# Side-chain swaps in a nanobody designed against CyaY

The target is the iron-sulfur cluster assembly protein CyaY, from Pseudomonadota: MDEATFLVAAEATMQQLEAAIEMAAEAADVDVDIDLQAGGVLQLTFEDDSQIIINRHAVAREIWVAARSGGFHFRPEGNQWRGTRDGQDLWSMLTTLISQQVGTTLKLIR

The starting nanobody, numbered sequentially along its chain, is: QVQLQESGGGLVQAGGSLRLSCAASGSTSSIDFMGWYRQAPGKEREFVAGIYSNGITFYADSVKGRFTISRDNDTVYLQMNSLKPEDTAVYYCAAEVFGRGYSSSSRDYWGQGTQVTVSS

A model of the two together, with the target as the first chain:
């Protein structure tokens, strides 16, 4: 995937994630500050001031997720984003990470 | 505005170690990511290691286990152990300052680079 195509796909994914996380947090009555920035950076700030950072990385052609449990890499595979180490879906991983962070199950709906 | 100054490059024998430093100045409280990239002659620039403001680190597979990134205030360090001739490159420090809301994008800042040469 060339850089321009990657950046378009990553930004679209960040927009979808921002909307889904906002809806999931409202549905679960969870206070999460969600900041989507132009170019495809999504920052989540939780009540204890901890952060999950979701960033596109053009040089690597990856989406990176920096969360309390570690750093995760995702590469585009067709219409999906798959973990580079385990092939796990980006949306499934974020569901797990955000749910762990807030201490209750959230459901991200695409 | 952020300025970055690398130091610590040089010539080292294979199997040796080097420690790179990158000192940030200017509006450093707003830096969200600091990292190292490298470029060998005739090759594309590649990511080496980085650290986000929440403390989470990232490494390229080619350096994982040999290189360690750390941050102390406005200085980021790259400890490079078990160096190989393939690590020979110009190493660039980089910083990213995130935007706020959809009306502003992140800004990237780059150092001038420091040469690392690993002889066999």
């Amino acid at each position: 995937m060339d850089e321009a195509t990657f950046l378009v796909a990553a930004e679209a994914t960040m927009q979808q994630l921002e909307a889904a996380i906002e809806m999931a947090a409202e549905a679960a009555d969870v206070d999460v500050d969600i900041d989507l920035q132009a170019g495809g950076v999504l920052q989540l700030t939780f009540e204890d001031d901890s952060q999950i950072i979701i960033n596109r990385h053009a040089v690597a052609r990856e989406i990176w997720v920096a969360a309390r449990s570690g750093g995760f890499h995702f590469r585009p595979e067709g219409n999906q984003w798959r973990g580079t180490r385990d092939g796990q879906d980006l949306w499934s991983m974020l569901t797990t990470l955000i749910s762990q962070q807030v201490g209750t199950t959230l459901k991200l709906i695409r | 505005q952020v300025q970055l100054q690398e130091s610590g490059g040089g010539l080292v024998q294979a199997g040796g170690s080097l420690r790179l430093s990158c000192a940030a100045s200017g509006s450093t409280s707003s830096i969200d990511f600091m990292g190292w990239y490298r470029q060998a002659p005739g090759k594309e620039r590649e990511f080496v290691a980085g650290i986000y403001s929440n403390g989470i680190t990232f490494y390229a597979d080619s350096v994982k286990g040999r290189f360690t990134i750390s941050r102390d205030n406005d200085t980021v360090y790259l400890q490079m152990n078990s160096l190989k001739p393939e690590d020979t490159a110009v190493y660039y420090c980089a910083a990213e300052v995130f935007g706020r809301g959809y009306s502003s994008s992140s800004r990237d800042y780059w150092g001038q680079g420091t040469q690392v040469t690993v002889s066999s």

Every structure and every shift in binding described here is computed, and none has been checked by experiment.

## CDR2 and CDR3

What does F58P/R100H/G101A do to the starting nanobody, our reference? Binder F58 lies against target W64, A66, G71 and H73, while binder R100 forms a salt bridge with target D35 and the backbone of binder G101 hydrogen-bonds to that same aspartate. Predicted affinity falls sharply, and no reliable bound arrangement emerges. Proline removes an aromatic surface and histidine probably weakens the charge pairing, but this mutant cannot separate the three effects.

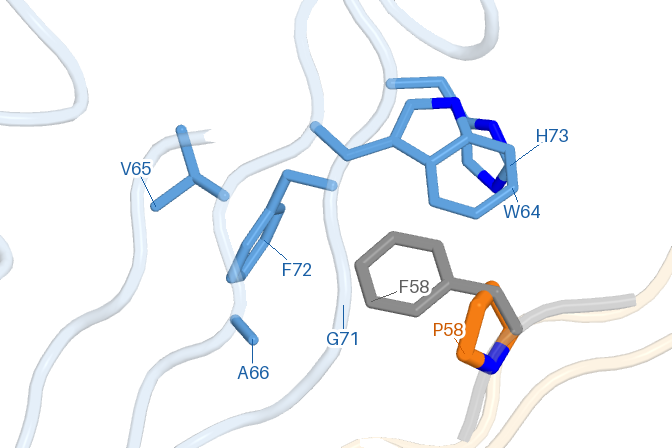
F58P is overlaid on the reference pose, with the old side chain gray, the new one orange, and target residues including W64, A66 and H73 blue. These views use one predicted model apiece and draw its polar contacts as dashes; only those that persist from model to model count as bonds in the text.

How about Y59N/F98S/Y102F? Binder Y59 only grazes target H73, binder F98 covers target Q37, V41, Q43 and I53, and binder Y102 hydrogen-bonds to target Q15 and rests on target L36. This combination is expected to reduce affinity greatly, and the model cannot place it with confidence. Losing the ring at 98 or the hydroxyl at 102 could contribute, though neither is isolated here.

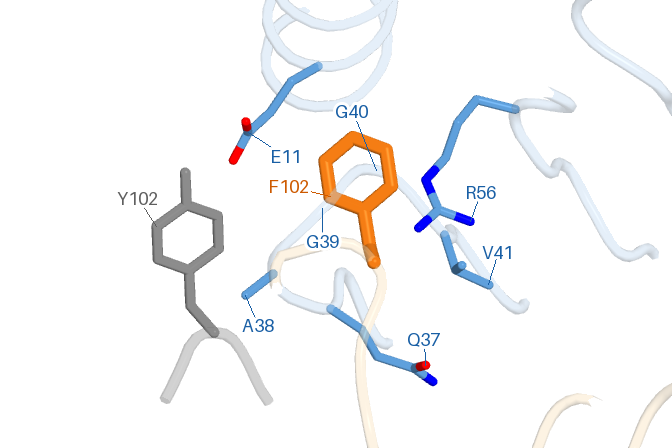
Y102F is superimposed on the reference pose near target Q37, A38 and G39.

What happens with F58Q alone, which replaces the ring beside target W64 and A66 with an amide? Predicted affinity drops steeply, leaving no dependable picture of the complex. A flexible, polar glutamine is probably a poor partner for this largely nonpolar patch.

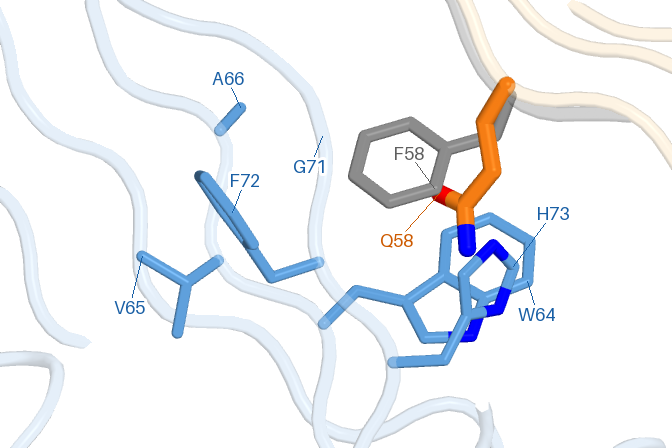
F58Q is laid onto the reference pose beside target W64, A66 and H73.

## Around target W64

How does the nanobody respond to F33G? In the reference, this CDR1 phenylalanine also leans on target W64. The swap is expected to reduce affinity by a wide margin, and the mutant's placement is uncertain. Glycine likely leaves a gap beside the tryptophan and may also loosen the loop.

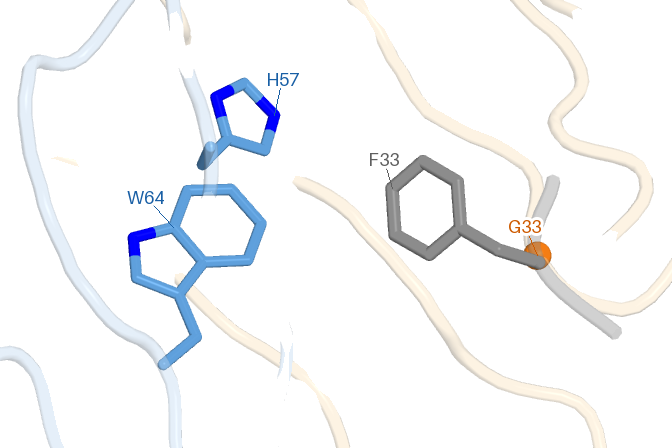
F33G is shown with target H57 and W64.

And Y52D? Binder Y52, in CDR2, touches target I53, N55, W64 and A66, and hydrogen-bonds to that asparagine. Predicted affinity falls a long way, with no convincing binding mode. Aspartate is probably too short to span these residues, and burying its charge among nonpolar groups would be costly.

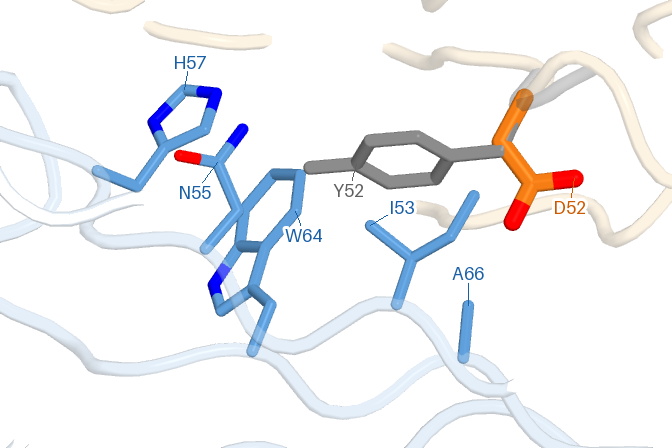
Y52D is overlaid on the reference pose among target I53, N55, W64 and A66.

## CDR3 and CDR2 along the target's strands

What comes of a larger ring, with Y102W? Binder Y102 hydrogen-bonds to target Q15 and lies along target L36, pairing with it backbone to backbone. Predicted affinity falls, though less than for the earlier mutants. The new contacts are unclear, but tryptophan lacks the tyrosine hydroxyl and may fit this spot awkwardly.

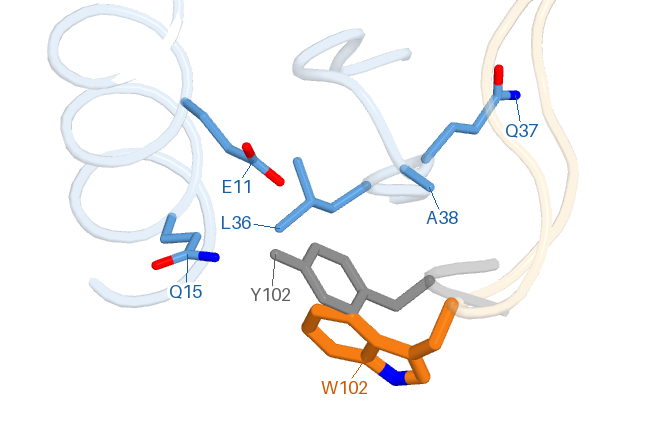
Y102W appears beside target Q15, L36 and Q37.

Where does F58N/E96N/G99S lead? Besides the ring against target W64, it changes binder E96, which hydrogen-bonds to target N55 and forms a salt bridge with target R56, and binder G99, whose backbone bonds to target Q37. These swaps are expected to reduce affinity severely, and they yield no trustworthy complex. Losing the ring, the charge or glycine's flexibility could each play a part.

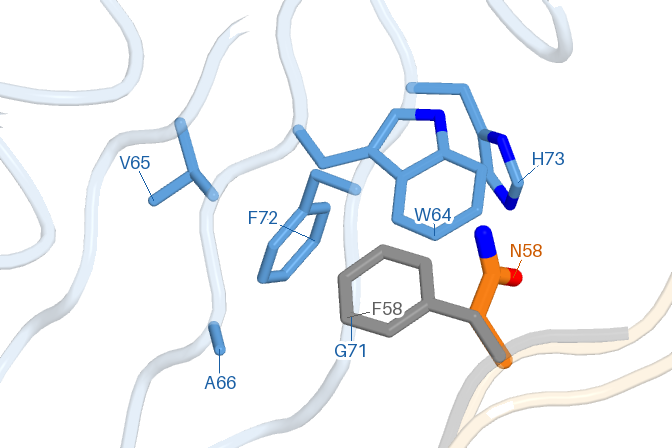
F58N is set onto the reference pose near target W64, A66 and H73.

Can isoleucine stand in for the ring that meets target W64, A66, G71 and H73, as in F58I? Predicted affinity falls heavily, and the model finds no clear way to seat the mutant. Being hydrophobic is apparently not enough: a short, branched side chain probably cannot reproduce phenylalanine's flat face.

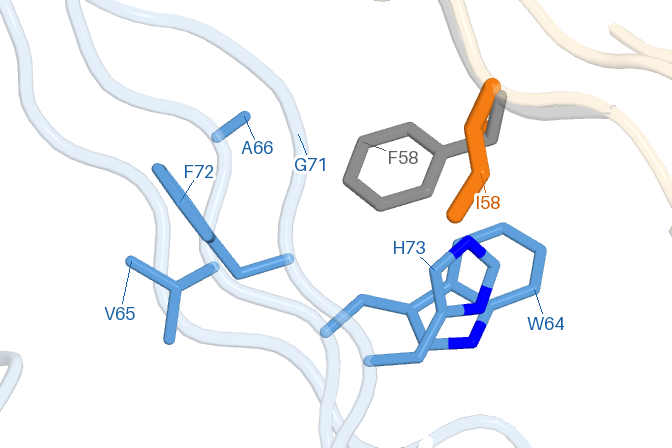
F58I is superimposed on the reference pose by target W64, G71 and H73.

What does G101V do, where the binder's backbone hydrogen-bonds to target D35? A large fall in predicted affinity follows, without a reliable structure to inspect. Glycine can adopt backbone angles that valine resists, so the swap may distort CDR3 or crowd its neighbors.

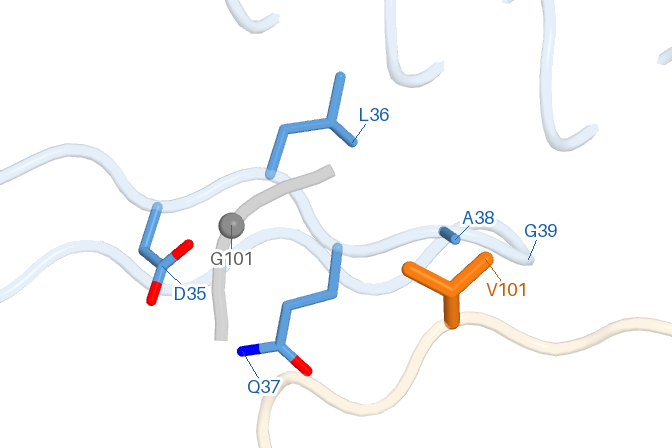
G101V is overlaid on the reference pose alongside target D35, L36 and Q37.

How does Y52S/G101S/S104T fare? It replaces the tyrosine over target N55 and W64, the glycine bonded to target D35, and binder S104, which pairs backbones with target A38. Together they are expected to reduce affinity strongly, and the binding geometry is unresolved. Shrinking the tyrosine is a plausible cause, but either CDR3 swap could add to the loss.

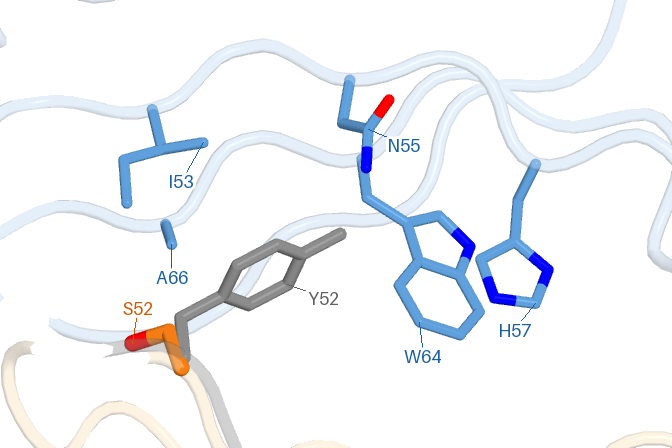
Y52S is laid onto the reference pose near target I53, N55 and W64.

What about Y102T, which puts a smaller hydroxyl-bearing residue where tyrosine meets target Q15 and L36? Predicted affinity falls, and the model is unsure where the nanobody sits. Threonine probably cannot reach as far. Taken with Y102W, this suggests that tyrosine's particular shape and hydroxyl placement matter in this reference.

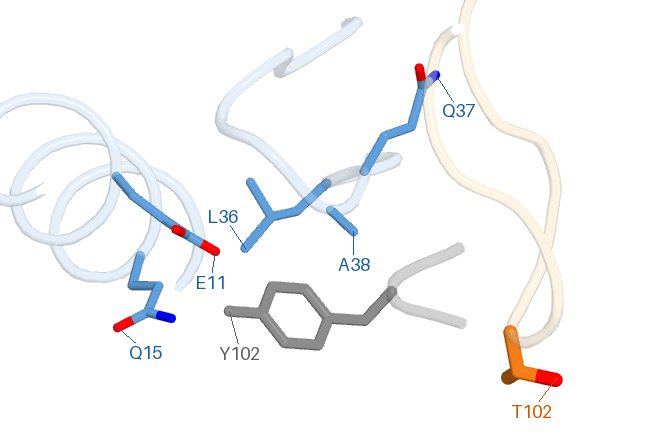
Y102T is placed on the reference pose beside target Q15 and L36.

Does valine suit the site over target I53, N55, W64 and A66, as in Y52V? The swap is expected to reduce affinity dramatically, and no well-defined complex results. Valine avoids aspartate's charge but also lacks tyrosine's ring and reach, which may be the common explanation.

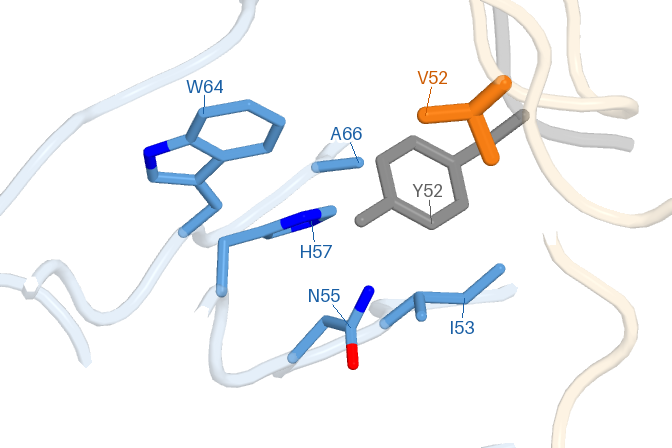
Y52V is shown among target I53, N55, W64 and A66.

## Around target Q37, Q43 and I53

What follows from D32L/S53I/S103H? Binder D32 only brushes target Q43, binder S53 skims target Q51 and I53, and binder S103 has no lasting partner on the target. Predicted affinity rises, and this mutant becomes the reference, carrying all three swaps forward.

The new binder L32 nestles against target I53, while binder I53 stays at the fringe and binder H103 makes no steady contact. Meanwhile, binder F98 loses touch with target V41 and I53, and binder G101 gives up its bond to target D35. Replacing a charge with leucine beside a hydrophobic residue plausibly outweighs those losses, but the gain can only be assigned to the trio.

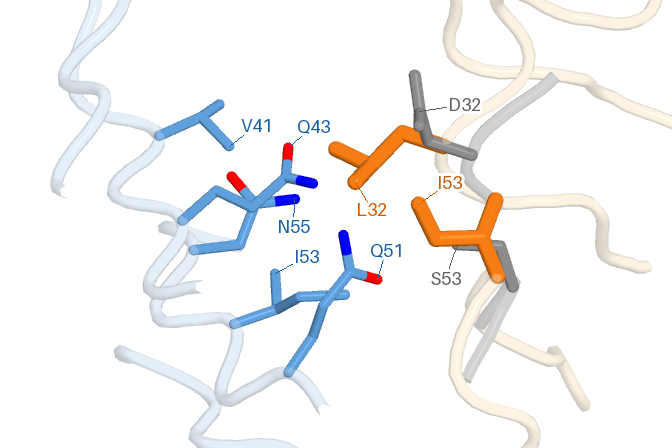
Binder swaps D32L and S53I are shown with target V41, Q43, Q51 and I53.

What does F98R do in this new reference, where binder F98 rests on target Q37 and Q43? It is expected to enhance affinity, so R98 joins the reference. Arginine keeps contact with both glutamines and adds a hydrogen bond to target Q43 and a salt bridge with target D35. Binder L32 now reaches target Q43 too. Arginine likely suits this polar patch because its long stem preserves packing while its charged tip finds partners that phenylalanine cannot use.

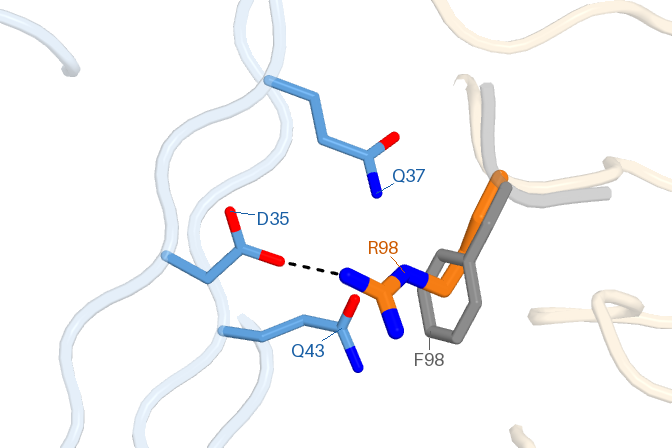
F98R is shown with target D35, Q37 and Q43.

Next door, how does G99M affect a position whose backbone hydrogen-bonds to target Q37? Predicted affinity falls, and the swap is not kept. Methionine makes only glancing contact with that glutamine, the backbone bond is gone, and binder S106 loses its hydrogen bond to target R56. Adding a side chain here seems to shift the loop, with effects several residues away.

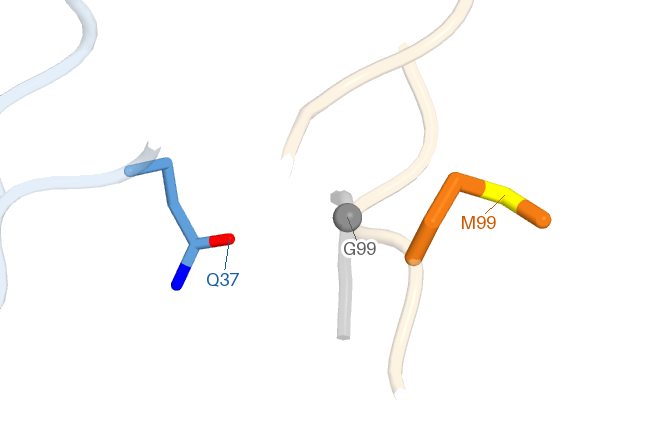
G99M appears next to target Q37.

## The CDR2 patch by target H73

Is leucine a match for the ring lying against target W64, A66, G71 and H73, as in F58L? Predicted affinity falls far below that of the reference, and the mutant cannot be positioned reliably. Alongside glutamine and isoleucine, this result points to a likely need for a broad aromatic surface at 58.

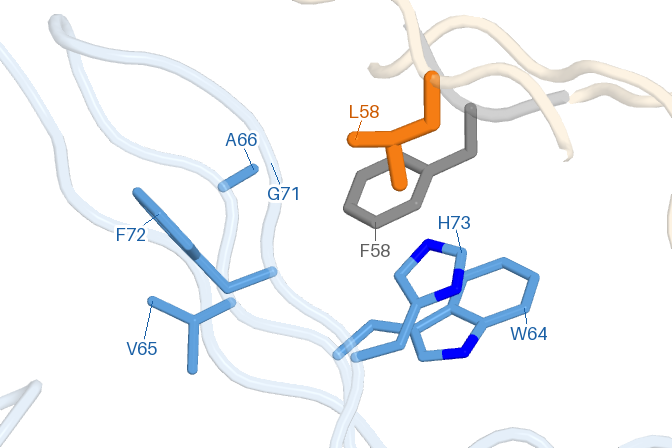
F58L is shown beside target W64, A66, G71 and H73.

## The whole interface

The best design carries D32L/S53I/F98R/S103H. Its predicted affinity is far above that of the starting nanobody, although confidence in the modelled interface is only moderate.

Its sequence is: QVQLQESGGGLVQAGGSLRLSCAASGSTSSILFMGWYRQAPGKEREFVAGIYINGITFYADSVKGRFTISRDNDTVYLQMNSLKPEDTAVYYCAAEVRGRGYHSSSRDYWGQGTQVTVSS

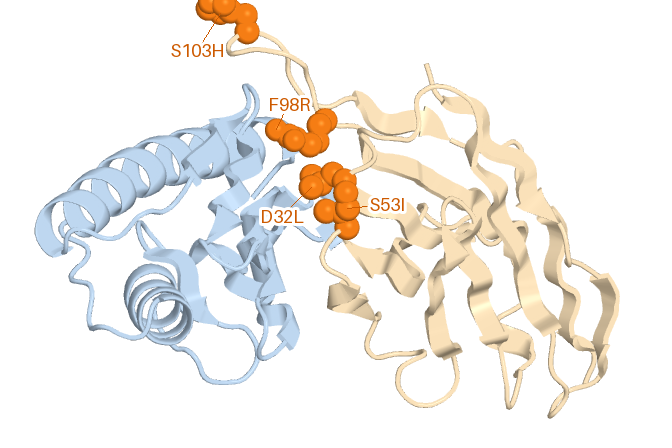
The final complex shows the target in pale blue and the binder in pale orange, with the side chains that differ from the start as orange spheres.

The predictions favor aromatic side chains at binder positions 33, 52 and 58, gathered around target W64. Every single swap tried at these positions is expected to reduce affinity greatly, including the aliphatic ones, though other aromatics remain untested. Binder Y37, F47, N54 and I56 add further modelled contacts but are never varied.

Beside that cluster, the predictions favor chemistry matched to the local surface. Arginine at binder 98 pairs with target D35 and Q43 and is the one gain traced to a single swap. Leucine at binder 32 covers target V41, Q43 and I53, though its evidence is shared with S53I and S103H. Binder E96 supplies a negative charge opposite target R56, but is never swapped alone.

In CDR3, the predictions favor keeping glycine at 99 and 101 and tyrosine at 102. The last two are tested only in the starting nanobody and are not among the final design's main contacts. The moves to avoid, on these predictions, are adding bulk at those glycines and removing the rings around target W64.